User: A cysteine on a beta strand sits in the site this 84-residue minibinder is modelled against, on the UPF0301 protein Atu0781.

Target: MSFSTLMDKRERGSFDSQFLIAMPGLDDGNFARSVIYICAHSDAGAMGFIINRPQQITFTDILLHLKLVDSNDAIMLPNRTREFPIQCGGPVESGRGFVLHSDDYLSESSIPVSDDISLTATLDIVRAISNGRGPQKATMMLGYAGWGPGQLENEIANNGWLNCPAAEELIFDRGLDNKYERALALMGVDARMLSTDAGHA

Starting binder: MRRITKEEFKELYDLLMEIVKEAKELGFSNDEIKEILAPNALEYFKENGLPDDDFHIVLLIITNDFGLLTDETFEKYWKILSGE

Modelled complex:
């Protein structure tokens, strides 16, 4: 892309720091009733995390797998550490952990994704959380969602997604139940009013 | 499985740093600069047969933290990209 092309394009919008809310007509069943937090968007593609999909893998399982604790130490973990939330973030790199967190924790490997939220995908934050020195608000996503060039824009134009500004409290709420309905409520929408075929998600 | 190498990422990184320098001299905003960086990074990936998975992490880096694309931050972003 040349600088002259940039001059022609510089008034384009972005979906960074938005929620995407899956419409009932969305063709991809992997994302049915999903709420996605978009962390990156451009003409060349997009990246985000599902925030309302549970994961059976526990934080203790992750610590054991990474050899940060052994079986004896795992028994001694505080309940707060055992209950640290692990979610399915999406199908891409589903074995890799990405921690969305408050900016009271920052390491050299943290990437700010909004004014108050950072992303860290390195071992340091896992250690910090296990030792009780992690961020005040955090959730770990296993994997992420990715879009190719123009793909997200096309899906929105075809009514696959609603979009709205992200809300921090919804990202970090450990109650995954009804996140879909709560995201729609940010837009003043009742889920029963969705109308591609029957208005149900 | 094909992954971007550290040498390939350094080459891309140097290209992106030069684009940032030139765009800032022309008075572009950070949002405008990311619109240049992302297609150039995608073109590099396509020309070198690199996988979409690595590109999405690069996209995350350049759209959120590209103002820190310096020699000092290269190892940070390589660590994030490689998962090391």
């Amino acid at each position: 892309m040349s600088f002259s092309t940039l001059m022609d394009k510089r008034e384009r919008g972005s979906f960074d720091s938005q929620f995407l809310i899956a419409m009932p007509g969305l063709d991809d069943g992997n994302f049915a009733r999903s709420v996605i937090y978009i962390c990156a968007h451009s003409d060349a593609g997009a990246m985000g995390f599902i925030i309302n999909r549970p994961q059976q893998i526990t934080f203790t399982d992750i610590l054991l797998h990474l050899k940060l604790v052994d079986s004896n130490d795992a028994i001694m973990l505080p309940n707060r550490t055992r209950e640290f939330p692990i979610q399915c973030g999406g199908p891409v790199e589903s074995g890799r952990g990405f921690v969305l967190h408050s900016d009271d924790y920052l390491s050299e490997s943290s990437i700010p994704v909004s004014d108050d939220i950072s992303l860290t995908a390195t071992l340091d934050i896992v250690r910090a959380i296990s030792n009780g020195r992690g961020p005040q608000k955090a959730t770990m996503m296993l994997g992420y969602a990715g879009w190719g060039p123009g793909q997200l824009e096309n899906e929105i134009a075809n009514n696959g997604w609603l979009n709205c500004p992200a809300a921090e409290e919804l990202i970090f709420d450990r109650g995954l139940d009804n996140k879909y309905e709560r995201a729609l409520a940010l837009m003043g929408v009742d889920a029963r009013m969705l109308s591609t075929d029957a208005g149900h998600a | 499985m094909r992954r971007i190498t550290k040498e390939e990422f350094k080459e891309l990184y140097d290209l992106l740093m030069e684009i940032v320098k030139e765009a800032k001299e022309l008075g572009f905003s950070n949002d405008e600069i990311k619109e240049i960086l992302a297609p150039n990074a995608l073109e590099y990936f396509k020309e070198n047969g690199l996988p979409d998975d690595d590109f999405h992490i690069v996209l995350l880096i350049i759209t959120n933290d590209f103002g820190l694309l310096t020699d000092e931050t290269f190892e940070k972003y390589w660590k994030i990209l490689s998962g090391e």

How do they meet?

Advisor: The structures and all effects on binding described here are computed predictions, not measurements. Binder helix 3 lies across the target's strands by that cysteine, C39. Helices 1 and 2 meet the target's N-terminal helix, and helix 4 reaches its loops.

User: What happens with A38G, in helix 2?

Advisor: It ranks lower than the start, which remains the reference, our best design so far. A38 grazes target S42 and A44, while glycine holds no steady contact. Glycine may also loosen the helix.

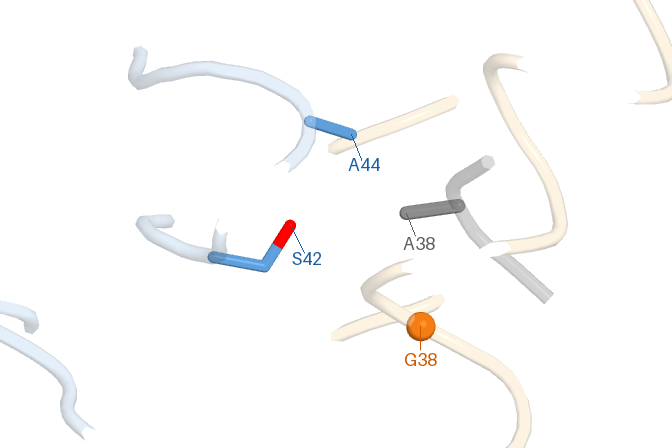
A38G beside target S42 and A44, with the old side chain gray, the new one orange and target residues blue. Each close-up shows one of several predicted models, with close polar atoms joined by dashes; the text counts only contacts that most of the models share.

User: And N40W+K76S?

Advisor: The pair is predicted to be tolerated, without gain, so the reference stays. In helix 2, tryptophan trades a faint contact with target M1 for packing against L6. In helix 4, serine keeps target E108 but loses S109 and a hydrogen bond to the S110 backbone. The effects could be small or could cancel.

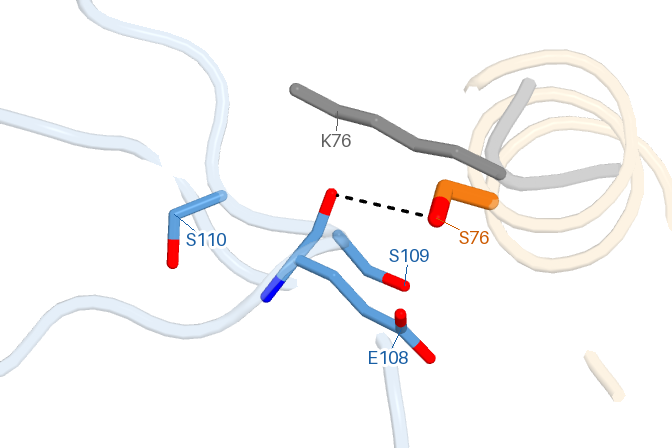
K76S with target E108, S109 and S110.

User: What about F55A, in helix 3?

Advisor: The binder is less likely to bind, by the model. F55 rests on target A44, and the variant cannot be placed reliably, suggesting that the ring helps seat the helix.

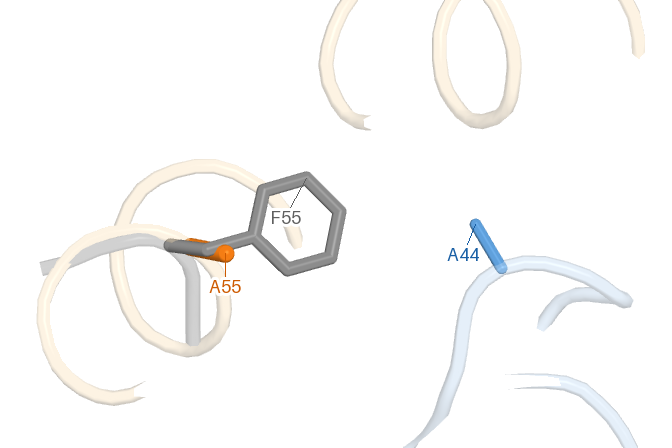
F55A beside target A44.

User: How does N64D fare?

Advisor: It ranks far lower. In helix 3, N64 hydrogen-bonds to the target's C39 backbone and lies against I111, P112 and V113. The variant has no dependable pose, plausibly because aspartate cannot donate that bond and brings charge into hydrophobic surroundings.

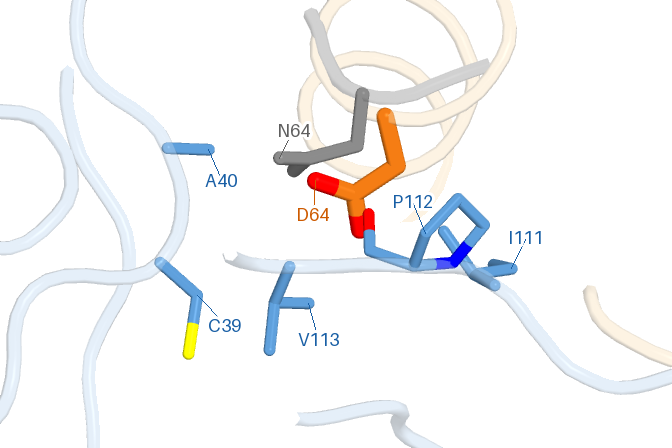
N64D laid onto the earlier pose, near target C39, I111, P112 and V113.

User: What does P39Q do?

Advisor: It is predicted to be advantageous and becomes the reference. Proline sits against target M1, whereas glutamine brushes D43 and A44. Binder E22, A23 and I36 also lose target F3, so contacts don't explain the gain. Removing proline may relieve strain in helix 2.

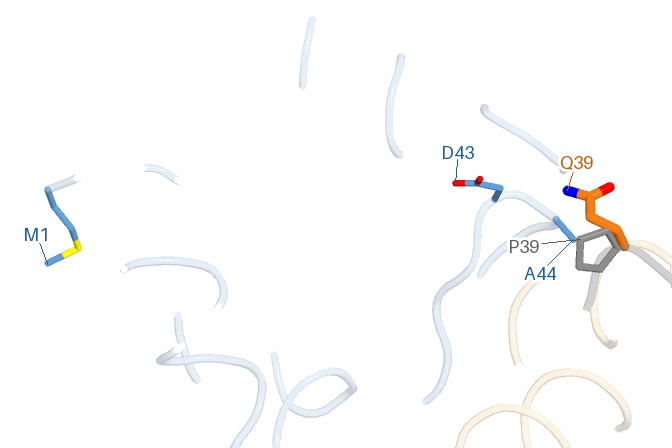
P39Q with target M1, D43 and A44.

User: From there, E35V+L59Q?

Advisor: That combination is predicted to be severely damaging. Valine gives up target S42 and D43 for R10. L59 covers target A40, G45 and A46; glutamine hydrogen-bonds to S42 and the G45 and A46 backbones, while binder H56 loses its bond to target W147. The new bonds may not repay burying a polar group, though either change could be responsible.

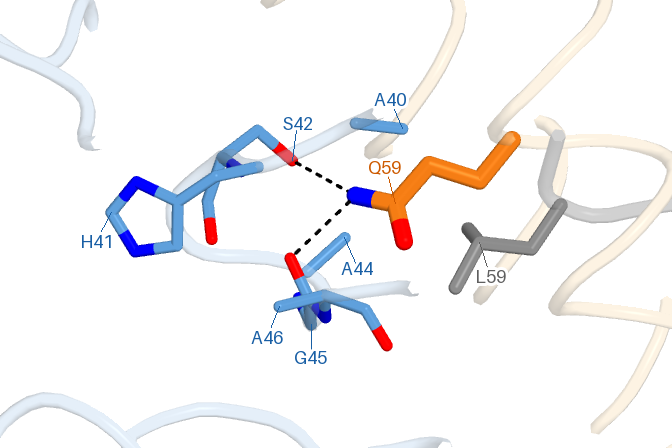
L59Q among target A40, S42, G45 and A46.

User: And L59F+N64E?

Advisor: By the model, binding is far less likely, and no reliable pose emerges. Phenylalanine may crowd the shallow surface that leucine covers, and glutamate cannot replace asparagine as a donor to target C39. This trial doesn't separate them.

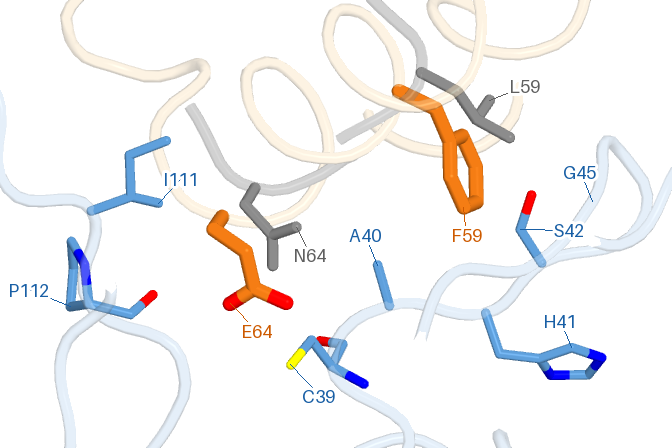
L59F+N64E near target C39, A40, G45 and I111.

User: What comes of I57M+K76R?

Advisor: It ranks higher, and both changes enter the reference. In helix 3, methionine keeps target F98 but leaves Y144. Arginine keeps lysine's contact with target E108 and adds a hydrogen bond to its backbone. That bond or methionine's flexibility might help, but neither is isolated.

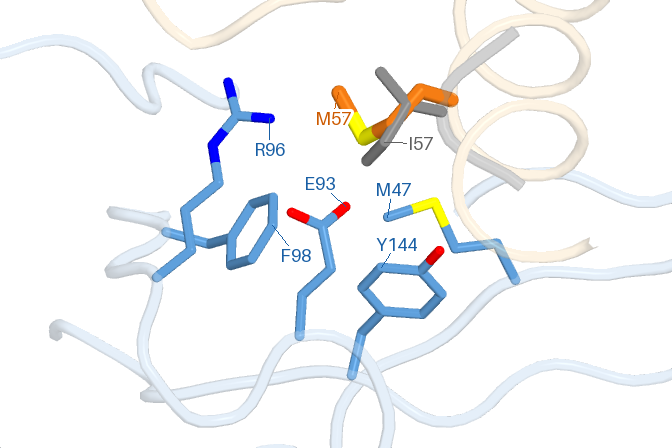
I57M near target M47, F98 and Y144.

User: How about K34T+F55M?

Advisor: This pair ranks lower. Threonine in helix 2 loses lysine's salt bridge to target D16 and its hydrogen bond to the H41 backbone. Methionine only skims target A44, where the ring packed. Either loss could matter.

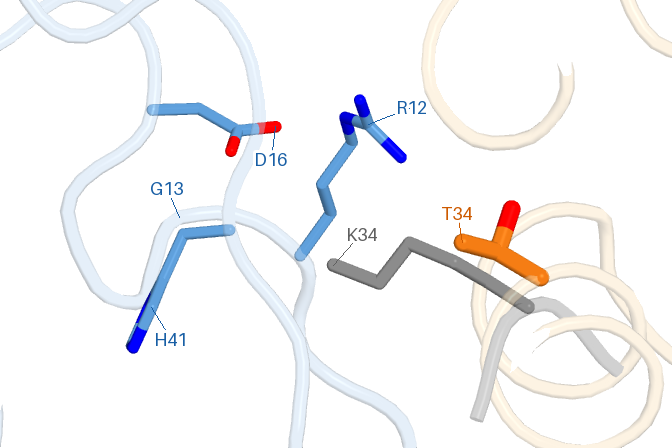
K34T with target R12, G13, D16 and H41.

User: And D31S+H56Y?

Advisor: It ranks about level, so the reference holds. Position 31 shifts between faint contacts, from target E11 to D8 and R12. In helix 3, tyrosine keeps target M47, Y144 and G146, replacing histidine's bond to the W147 backbone with packing against W147 and V92. Added packing may offset the lost bond.

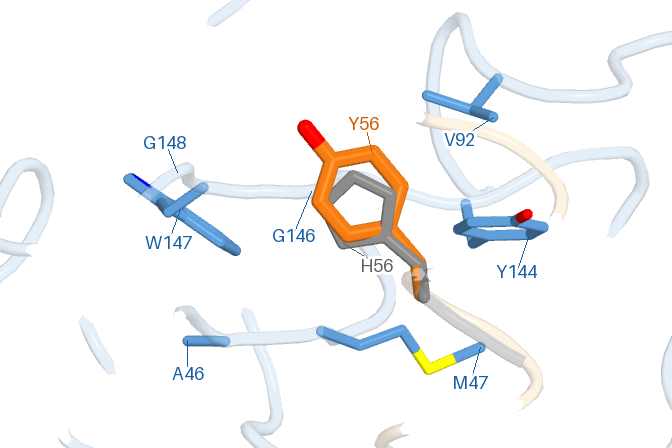
H56Y among target M47, V92, Y144 and W147.

User: What about L81F, in helix 4?

Advisor: It is predicted to be tolerated but isn't carried forward. Either residue bonds to target R96 through backbone, which may be why the side chain matters little.

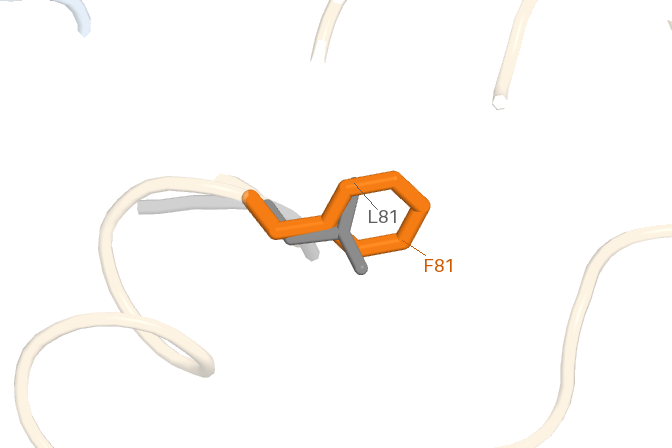
L81F, with no target residue close enough to draw.

User: How does D65I do, in helix 3?

Advisor: It is predicted to be damaging. Aspartate hardly reaches target I111 and P112, while isoleucine packs against both, and binder F28 and E32 gain contacts on the target's N-terminal helix. These additions don't explain the decline.

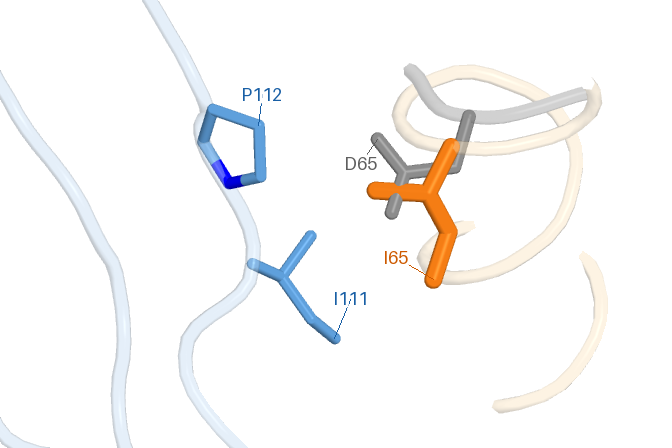
D65I beside target I111 and P112.

User: And L60K+T73E?

Advisor: The design ranks far lower, with no trustworthy placement. L60 in helix 3 nestles among target C39, M47, I111 and L119, whereas T73 in helix 4 has no steady contact. Burying lysine's charge is the likelier cause, though it isn't tested alone.

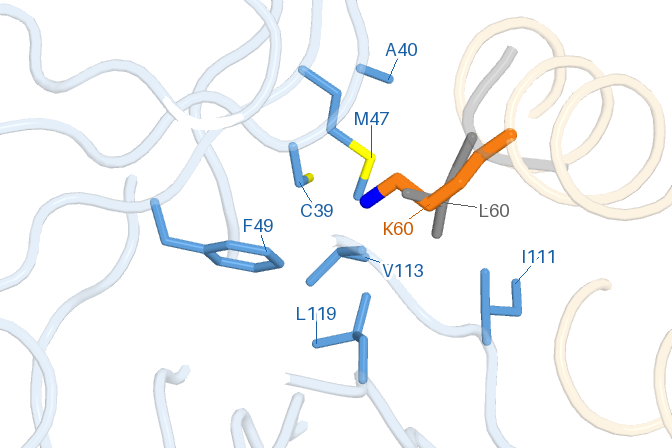
L60K laid onto the earlier pose, among target C39, M47, I111 and L119.

User: What follows from D53N+S82T?

Advisor: This design is more likely to bind, by the model, and becomes the reference. Position 53 in helix 3 keeps its backbone bond to target Y144 and moves its packing from V92 to E93. Position 82 in helix 4 still just grazes target R96. Binder I36 and Q39 gain target L6 and M1, respectively. Removing a negative charge near E93 may help, but binder D54 now approaches that glutamate, and neither change can take sole credit.

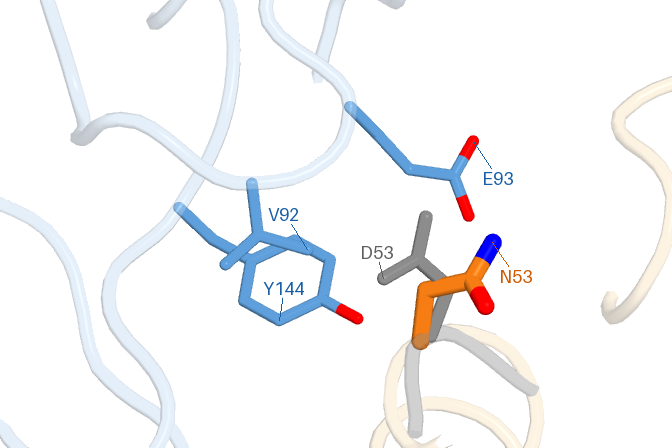
D53N with target V92, E93 and Y144.

User: What about T63M?

Advisor: It is predicted to be severely damaging. T63 in helix 3 sits against target A40, and the variant finds no convincing pose. There is probably too little room for methionine.

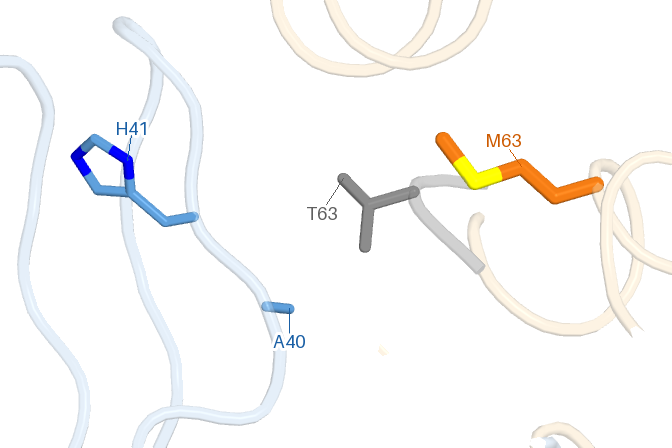
T63M laid onto the earlier pose, beside target A40 and H41.

User: And I36M, in helix 2?

Advisor: The ranking is essentially unchanged, and the reference stays. Isoleucine's packing against target F3 and L6 disappears, as does binder Q39's against target M1, suggesting that this edge is forgiving.

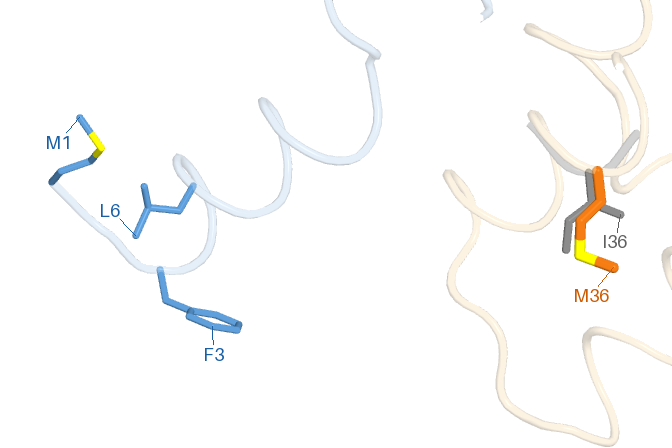
I36M with target M1, F3 and L6.

User: How does T63M+K79R fare?

Advisor: It ranks far lower and cannot be placed with confidence. In the reference, T63 meets target A40, and K79 in helix 4 meets T122. T63M alone already causes a large drop, so arginine's effect is unknown.

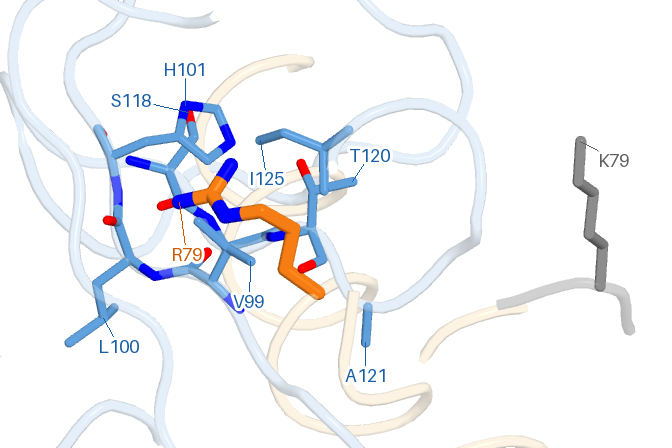
K79R laid onto the earlier pose, near target L119, T120 and A121.

User: Which design is best overall?

Advisor: The one carrying P39Q+D53N+I57M+K76R+S82T. It ranks far higher than the start, and its predicted interface is confident.

Its sequence: MRRITKEEFKELYDLLMEIVKEAKELGFSNDEIKEILAQNALEYFKENGLPDNDFHMVLLIITNDFGLLTDETFERYWKILTGE

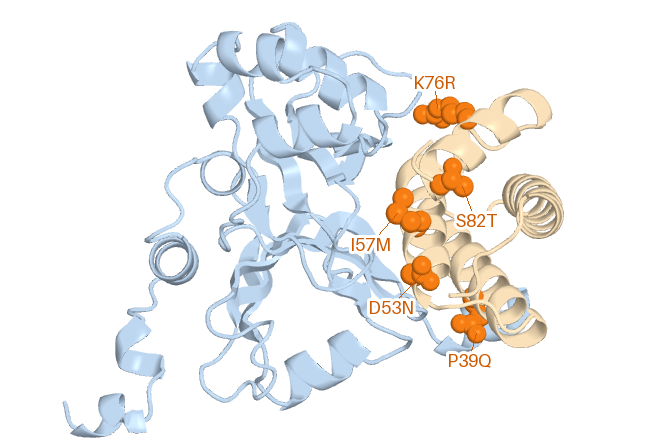
The final complex, with the target pale blue, the binder pale orange and side chains that differ from the start as orange spheres.

User: What does this target want from a binder?

Advisor: The predictions favor a closely fitted helix 3. That means hydrophobic L60 in the pocket by target C39, a neutral donor at N64 for the C39 backbone, compact T63 against target A40, and the F55 ring on target A44. Paired changes suggest keeping leucine at binder position 59, while 56 accepts histidine or tyrosine.

Around that core, they favor glutamine over proline at binder position 39, M57 together with R76, and N53 together with T82. Binder K34's salt bridge may be worth keeping, while positions 36 and 81 look permissive.

They disfavor charge at binder position 64 and probably 60, a long side chain at 63, alanine at 55, glycine at 38 and isoleucine at 65. Extra contacts alone do not make predicted binding more likely.